# Changing a minibinder against a hydrogenase maturation protease

The target is a hydrogenase maturation protease from Chromatiaceae, or possibly one domain of it: MMRIESAPAAAPILVFGIGNPSRGDDALGPLLIERLMREQAVGRLPGVDLLTDFQFQPEHALDLRTRRQLVVVDANLNGAAPFAVHRLAPDAGMSHSTHAMGAAELLAITLRLYGRAPDAWLLAVRGVDFELGSDLSSPARDHLDAVTDYLIECRCRLVSRRQFSIQALSA

The starting design is a minibinder of 64 residues: MTDEEQDRRIRRIVKAVKRLISEPSGNPKSRKKIIEYIEELIDEYGGSNPELVALLKILLEMLR

The predicted pose of the binder on its target:
């Protein structure tokens, strides 16, 4: 059965959580999105759309085309705890990989298709245990709490603006 | 056709094509036949759906 949904205008900010919920701490991206949905339901995060997927796909360019800002949230084995913040730039040149498309490649696809791409940031959340079938590890729960609080704080500081204040915190 | 209806159609076609690309290596279809099918879709939609055509060309580049 197909539902007809009304089409809300796309929000200027997209937060995109990447990961496989069946692989322990790789659930950090999807779980963050789940938490942000609850925050949004109680009136926080105005002007934010939320998406999650296992990995980026070329048609996600349709989701990026009108956004002012993209925030990607992904799990990381090797980064700083609780999380690290990186600026993303489009990068078309390197991938003929048969496996996962990266955020930089998706930005390059978006730029190629539409002549523009959002201002983009990666929040790399430190994970510990990525074993198939594992629950989220205790350290990862703490890191998830930290990055959730960080994003809420970034949005609250610029409540009258249509972006996260990541530039103000990470510059 | 509304922008929403067009987006849904684009996503459906791209998803269907990605499914064909992702089938196990034991699939009797050859890579060459999948490439030819994508090229036929590009020709079919060439003047009518430029976003779809652009995405199909990206999928083709990823196969090669």
């Amino acid at each position: 059965m197909m539902r007809i949904e009304s089409a809300p205008a796309a929000a200027p900010i997209l937060v995109f959580g990447i990961g496989n919920p069946s692989r322990g701490d790789d659930a950090l991206g999807p779980l963050l999105i789940e938490r942000l949905m609850r925050e949004q339901a109680v009136g926080r995060l105005p002007g934010v759309d939320l998406l999650t997927d296992f990995q980026f796909q070329p048609e996600h360019a349709l989701d990026l085309r009108t956004r002012r800002q993209l925030v990607v949230v992904d799990a990381n084995l090797n980064g700083a705890a609780p999380f690290a913040v990186h600026r993303l730039a489009p990068d078309a040149g390197m991938s003929h990989s048969t496996h996962a498309m990266g955020a930089a490649e998706l930005l390059a696809i978006t730029l190629r298709l539409y002549g523009r791409a959002p201002d983009a940031w990666l929040l790399a959340v430190r994970g510990v245990d990525f074993e198939l079938g594992s629950d989220l590890s205790s350290p990862a729960r703490d890191h998830l709490d930290a990055v959730t609080d960080y994003l809420i704080e970034c949005r609250c500081r610029l409540v009258s603006r249509r972006q996260f204040s990541i530039q103000a915190l990470s510059a | 056709m509304t922008d929403e209806e067009q987006d849904r159609r684009i996503r459906r076609i791209v998803k269907a094509v990605k499914r064909l690309i992702s089938e196990p290596s034991g699939n009797p279809k050859s890579r060459k036949k999948i490439i030819e099918y994508i090229e036929e879709l590009i020709d079919e939609y060439g003047g009518s759906n430029p976003e779809l055509v652009a995405l199909l060309k990206i999928l083709l580049e990823m196969l090669r």

The site is mostly helical. Target residues P58, L62, I109, L113 and Y114 offer nonpolar surface, alongside polar Q57, acidic E59 and D63, and basic R65 and R112. The binder faces them with helices 1 and 3. All structures here, and all rises and falls in binding, are computed predictions that have not been checked by measurement. Each step starts from the best design so far and is compared with it.

## Step 1: A54->I

Binder A54, in helix 3, rests against target L113. Is A54->I worth making?

Probably not; binding is predicted to fall sharply, and A54 stays. The variant has no reliable placement on the target, so its contacts cannot explain the loss. The larger, branched side chain may fit poorly among its present neighbours.

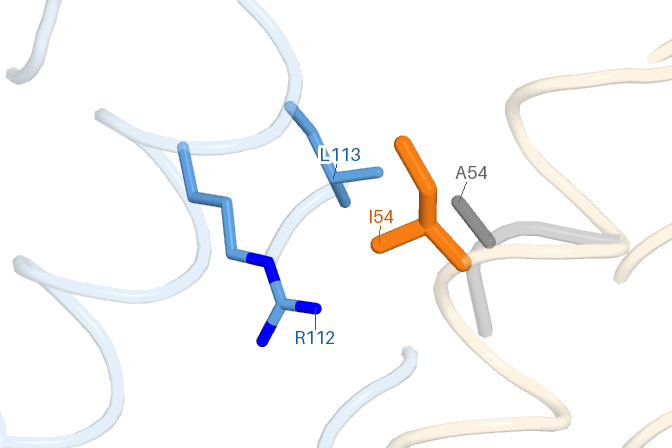
A54->I beside target R112 and L113, with the old side chain gray, the new one orange and target residues blue. Each close-up shows one of several predicted models, with close polar atoms joined by dashes; a bond that most other predictions lack is treated as absent in the text.

## Step 2: D3->Q

Binder D3, in helix 1, makes no lasting contact with the target. Does the D3->Q variant bind more tightly?

Yes, it is predicted to, and the change is carried forward. Q3 only grazes target R65, which hardly explains the gain. Removing a negative charge near the binder's acidic E4 and D7 may contribute.

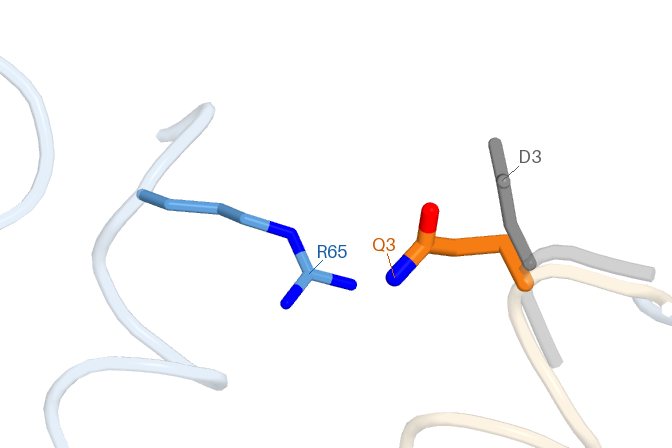
D3->Q beside target R65.

## Step 3: R11->N

Binder R11, in helix 1, lies against target L62 and forms a salt bridge with target D63. Should the R11->N variant bind worse than the best design so far?

Yes, the prediction is far worse, so R11 stays. No dependable bound arrangement emerges. Asparagine is short and neutral, and probably replaces neither arginine's reach along L62 nor its charge.

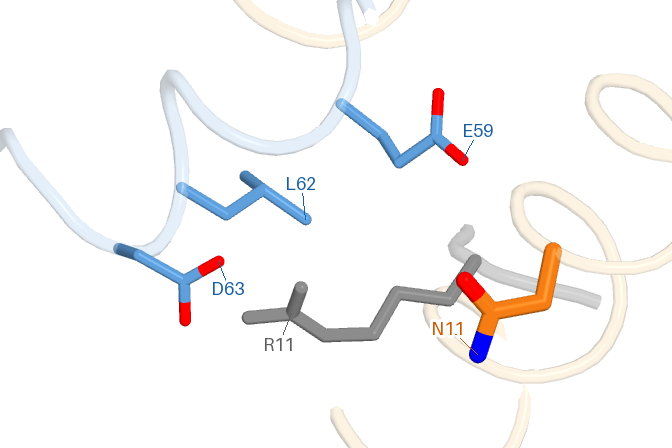
R11->N laid onto the earlier design's pose, with target E59, L62 and D63.

## Step 4: T2->D + E4->F + E51->L + I58->M

Binder T2, in a loop, has no regular target partner, while E4 in helix 1 brushes target S6 and A7. In helix 3, E51 pairs with target R65 and leans on target Y114, hydrogen bonding to it; I58 meets target P58 and I109. Does T2->D + E4->F + E51->L + I58->M strengthen binding?

No, predicted binding gets much weaker, and the set is dropped. The binder's position becomes uncertain. Leucine cannot make E51's polar bonds, which is a plausible cause, but no single change can be blamed.

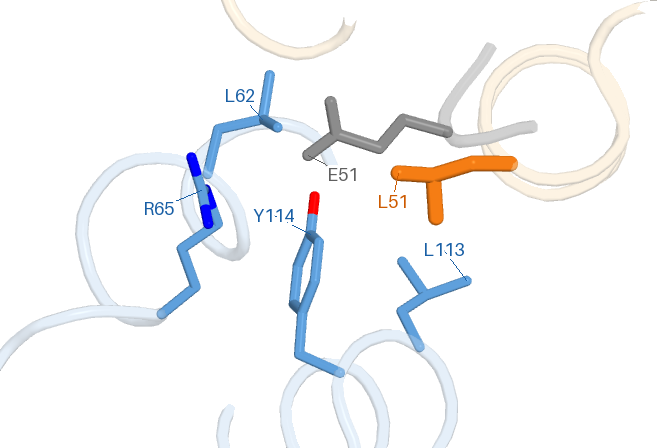
E51->L with target L62, R65, L113 and Y114.

## Step 5: K18->R

Binder K18, in helix 1, touches and hydrogen bonds to target Q57 and forms a salt bridge with target E59. How does K18->R change affinity?

It is predicted to raise it, and R18 is kept. Arginine preserves those interactions and also lies against E59, while binder I58 gains contact with target R112. The broad guanidinium group probably covers more surface while supplying the same charge.

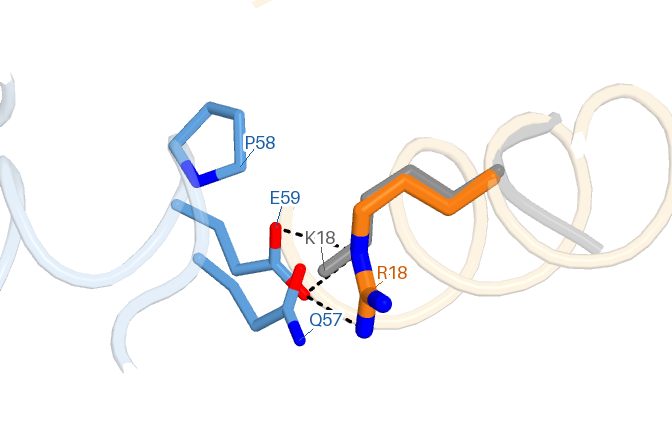
K18->R with target Q57, P58 and E59, the old binder laid onto the new pose.

## Step 6: R9->Q + V14->M + A54->I + I58->V

In binder helix 1, R9 has no persistent target contact and V14 touches target E59. In helix 3, A54 meets target L113, and I58 meets target I109 and R112. Is R9->Q + V14->M + A54->I + I58->V an upgrade?

Yes, it is a predicted upgrade, and all four changes are carried forward. Q9 still has no partner. M14 reaches target P58 as well as E59, I54 sits against target R112 and L113, and V58 against target P58 and I109. Elsewhere, binder D7 gains contact with target L62, and binder E51 with target L113.

A54->I alone brings a large predicted loss in step 1, yet here it belongs to an improved design. Binder positions 54 and 58 are a helical turn apart, so shrinking one may make room for enlarging the other. Other residues differ too, so the credit cannot be assigned.

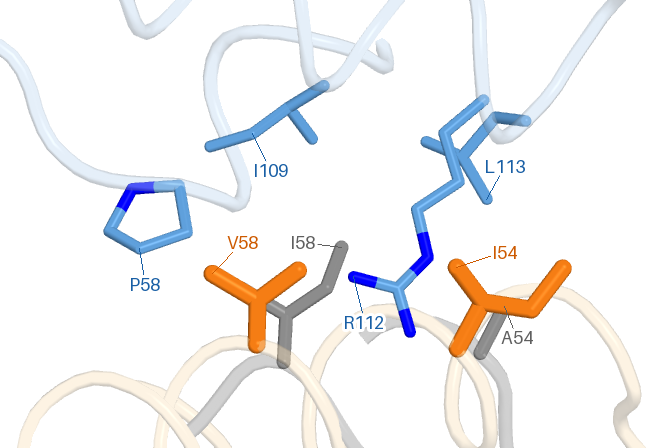
I58->V + A54->I with target P58, I109, R112 and L113.

## Step 7: R18->Y

Binder R18 touches and hydrogen bonds to target Q57 and pairs with target E59. Is R18->Y worth making?

Probably not; a large drop in binding is predicted, and R18 stays. Tyrosine rests against target Q57 and P58, but the hydrogen bond and salt bridge are gone. Ring contact seems a poor substitute for a positive charge beside E59.

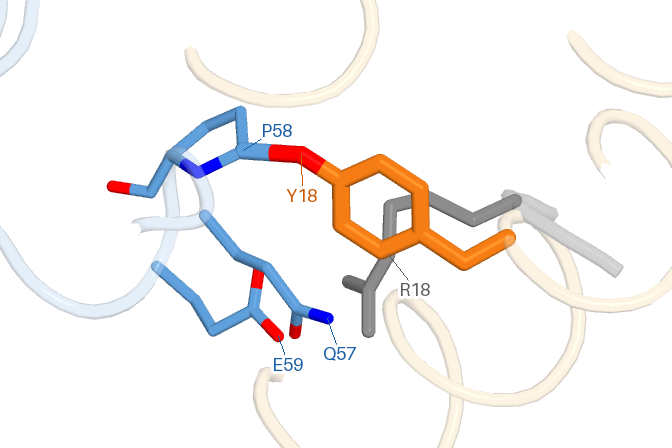
R18->Y with target Q57, P58 and E59.

## Step 8: Q3->M + E4->R + I10->V + M62->K

In binder helix 1, Q3 now rests on target R65, E4 sits near the like-charged target E5, and I10 touches target L62. Binder M62, in helix 3, grazes target P58. Does the Q3->M + E4->R + I10->V + M62->K variant bind more tightly?

No, computed binding is essentially unchanged, and the set is not kept. K62 forms a salt bridge with target E105, R4 brushes target A7, and V10 still meets L62. However, M3 only skims R65, and binder V58 loses target P58. Gains and losses may cancel.

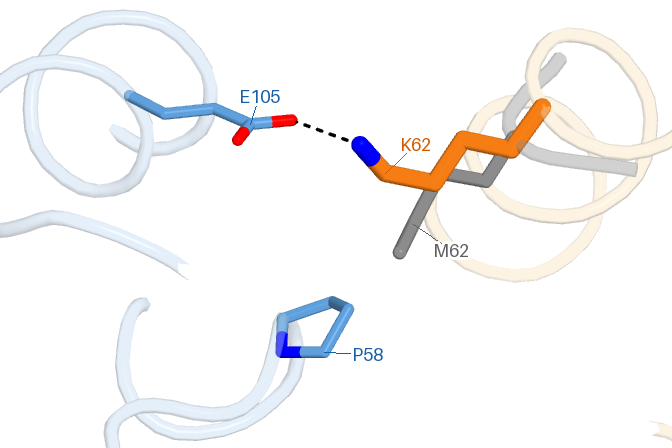
M62->K with target P58 and E105.

## Step 9: D7->E

Binder D7, in helix 1, touches target L62 and forms a salt bridge with target R65. Should the D7->E variant bind worse?

Yes, it is expected to, so D7 stays. Glutamate keeps the same partners, but binder Q3 loses its contact with R65 and binder E51 loses its salt bridge to it. The extra methylene may shift an arginine that several binder residues share.

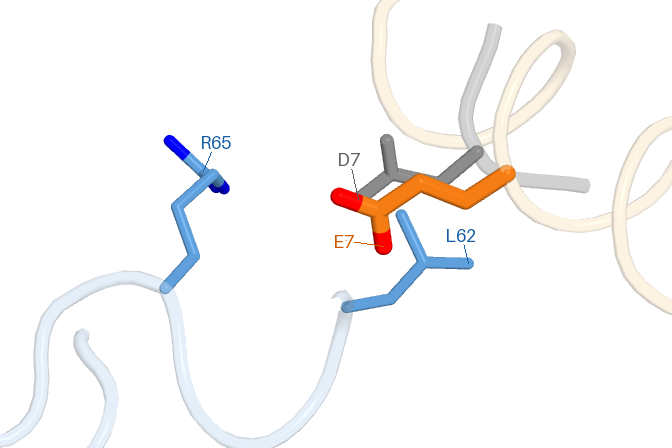
D7->E with target L62 and R65.

## Step 10: R31->K

Binder R31, in helix 2, makes no sustained contact with the target. Does R31->K strengthen binding?

No, modelled binding stays about the same, and R31 is retained. Lysine finds no partner either. Exchanging one positive side chain for another away from the interface probably alters little.

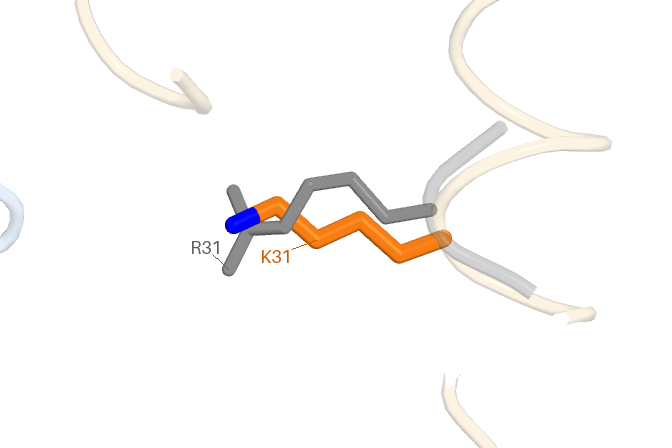
R31->K, with no target residue close enough to draw.

## Step 11: E39->Y

Binder E39, also in helix 2, has no regular target partner. How does E39->Y change affinity?

The prediction leaves it about unchanged, and E39 stays. Tyrosine does not engage the target either, which likely explains why losing a charge and adding a ring matters so little.

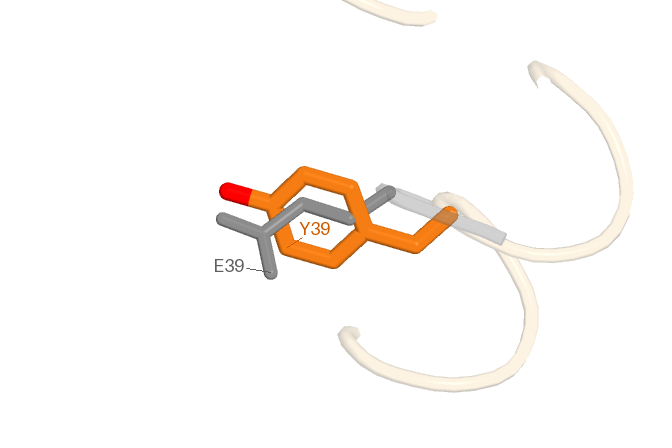
E39->Y, with no target residue near enough to show.

## Step 12: E51->Q

Binder E51 forms a salt bridge with target R65, lies against target L113 and Y114, and hydrogen bonds to Y114. Is E51->Q an upgrade?

No, it is a predicted downgrade and is dropped. Q51 keeps only the L113 contact. Glutamine is nearly the same size as glutamate, so the negative charge is probably what secures R65 and Y114.

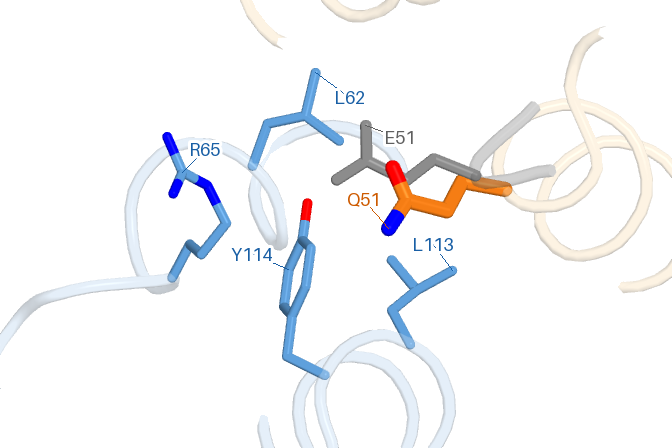
E51->Q with target L62, R65, L113 and Y114.

## Step 13: E61->T

Binder E61, in helix 3, forms a salt bridge with target R112. Is E61->T worth making?

Probably not; binding is predicted to fall, and E61 stays. The short, neutral threonine merely brushes target S95. Binder E4 gains contact with target S6, apparently too little to offset the lost charge pair.

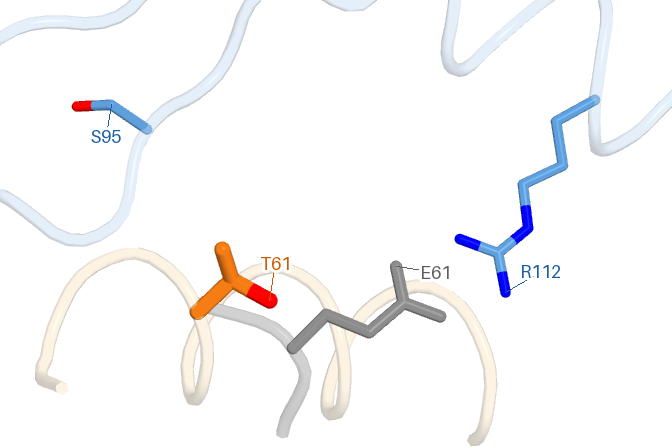
E61->T with target S95 and R112.

## Step 14: L60->I

Binder L60, in helix 3, has no lasting target contact. Does the L60->I variant bind more tightly?

No, predicted binding is essentially unchanged, and L60 stays. Isoleucine also remains clear of the target. Even on a helix that faces the site, a position outside the contact surface seems to tolerate a similar side chain.

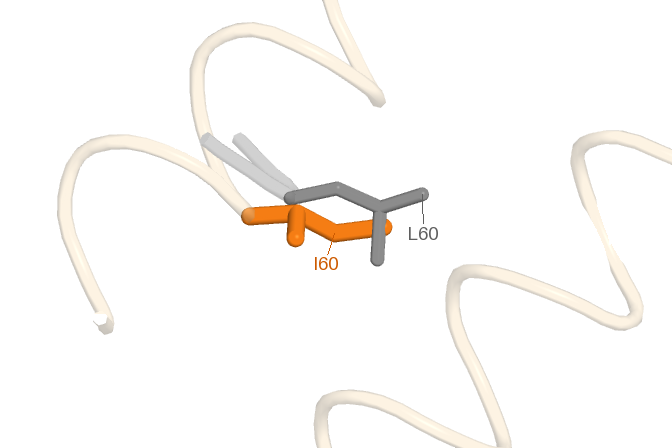
L60->I, with no target residue close enough to draw.

## Step 15: M14->K + L55->K + E61->W + M62->N

Binder M14 lies against target P58 and E59, as does L55 in helix 3, which also meets target L113. Binder E61 pairs with target R112, and binder M62 grazes P58. Should the M14->K + L55->K + E61->W + M62->N variant bind worse?

Yes, far worse by prediction, and none of the changes is kept. The variant cannot be reliably placed. Burying lysines where nonpolar side chains sit is probably costly, and tryptophan cannot form E61's salt bridge, but these effects cannot be separated here.

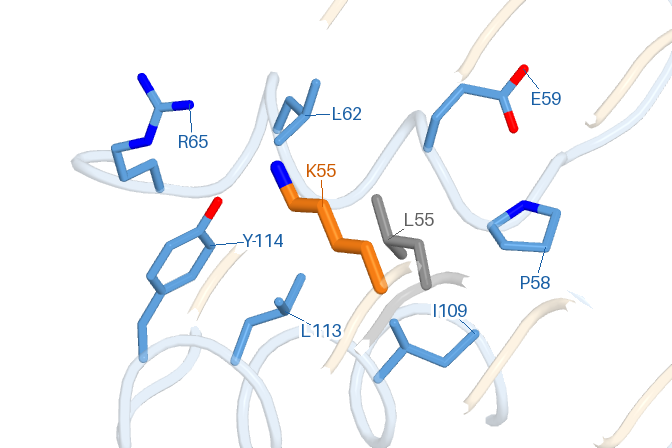
L55->K laid onto the earlier design's pose, with target residues including P58, E59, L62 and L113.

## Step 16: R11->L

Binder R11 still lies along target L62 and pairs with target D63. Does R11->L strengthen binding?

No, computed binding gets much weaker, and R11 stays. No convincing bound structure emerges. Leucine could in principle suit L62, so its failure alongside asparagine's suggests that this position needs length and positive charge to engage D63.

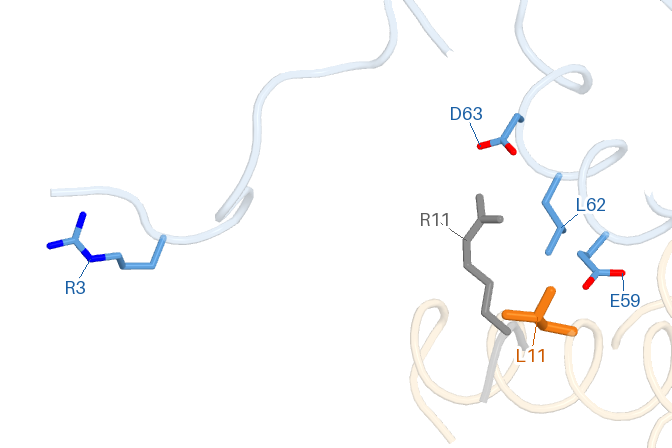
R11->L with target R3, E59, L62 and D63.

## Step 17: M14->R

Binder M14 covers target P58 and E59. How does M14->R change affinity?

It is predicted to lower it greatly, so M14 stays. The complex is too uncertain to show new contacts. Although E59 is acidic, valine and methionine are both accommodated here, which suggests a snug spot unsuited to a bulky, charged group.

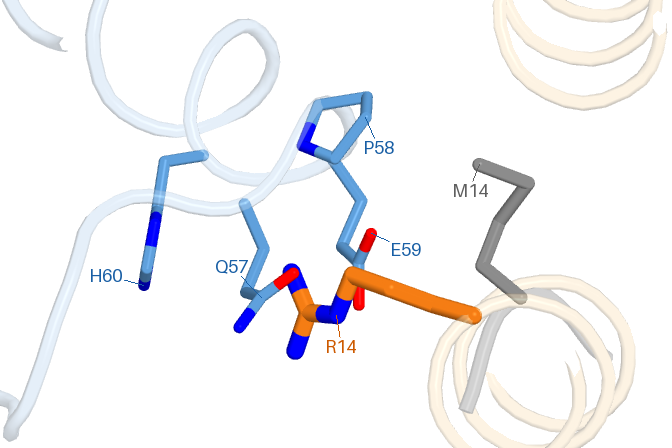
M14->R laid onto the earlier design's pose, with target Q57, P58, E59 and H60.

## Step 18: R18->Q

Binder R18 hydrogen bonds to target Q57, rests against it, and pairs with target E59. Is R18->Q an upgrade?

No, it is a large predicted downgrade, and R18 stays. Glutamine only lies against Q57, and the salt bridges from binder E51 to target R65 and binder E61 to target R112 also disappear. As with tyrosine, the missing charge is the likely cause, here perhaps loosening the wider interface.

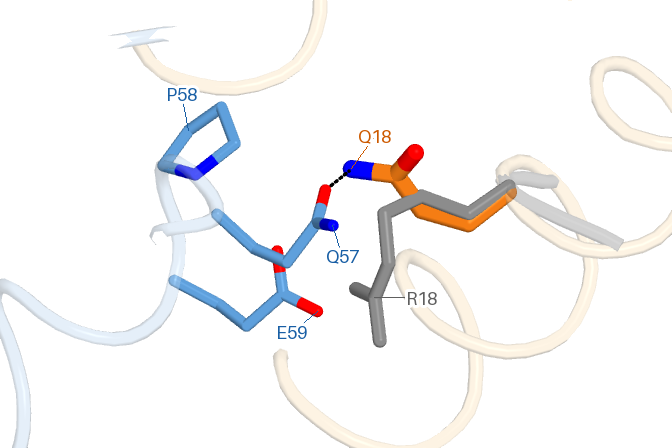
R18->Q with target Q57, P58 and E59, the old binder laid onto the new pose.

## Step 19: E51->R

Binder E51 pairs with target R65, touches target L113 and Y114, and hydrogen bonds to Y114. Is E51->R worth making?

Probably not; binding is predicted to fall, and E51 stays. Arginine still touches L113 and Y114 and hydrogen bonds to the L113 backbone, but cannot pair with R65. Binder D7 and E61 also lose their salt bridges, and binder R18 its hydrogen bond to target Q57. Reversing the charge near R65 may unsettle the whole arrangement.

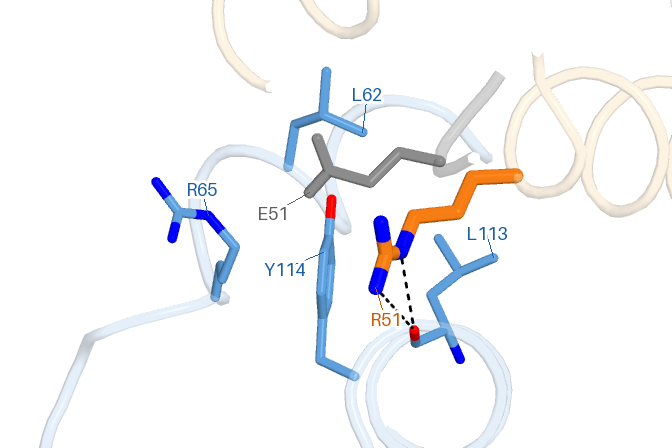
E51->R with target L62, R65, L113 and Y114.

## The resulting design: D3->Q + R9->Q + V14->M + K18->R + A54->I + I58->V

The best design overall comes from step 6 and includes the changes of steps 2 and 5. It is predicted to bind far better than the start, and its interface is modelled with confidence.

Its sequence is: MTQEEQDRQIRRIMKAVRRLISEPSGNPKSRKKIIEYIEELIDEYGGSNPELVILLKVLLEMLR

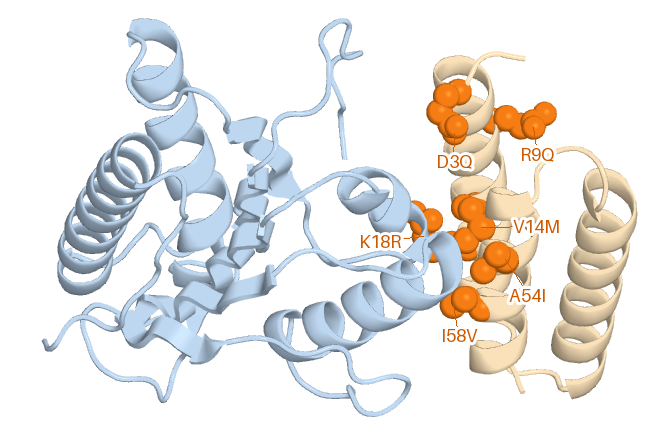
The whole final complex, with the target pale blue, the binder pale orange and side chains that differ from the start as orange spheres.

## What this target wants from a binder

The predictions favor a nonpolar centre, with binder I10, M14, I54, L55 and V58 covering target P58, L62, I109 and L113. Sizes here seem best chosen together, since isoleucine at 54 fares well only in a design that also has valine at 58, among other changes.

Around that centre, they favor complementary charges. Arginines at binder positions 11 and 18 meet target D63 and E59. A short aspartate at 7 and a glutamate at 51 share target R65, with glutamine at 3 alongside, and a glutamate at 61 meets target R112.

They disfavor neutral replacements at binder positions 11, 18, 51 and 61, a positive charge at 14 or 51, and a longer acid at 7. The changes tried outside the interface, at 31, 39 and 60, offer no predicted gain.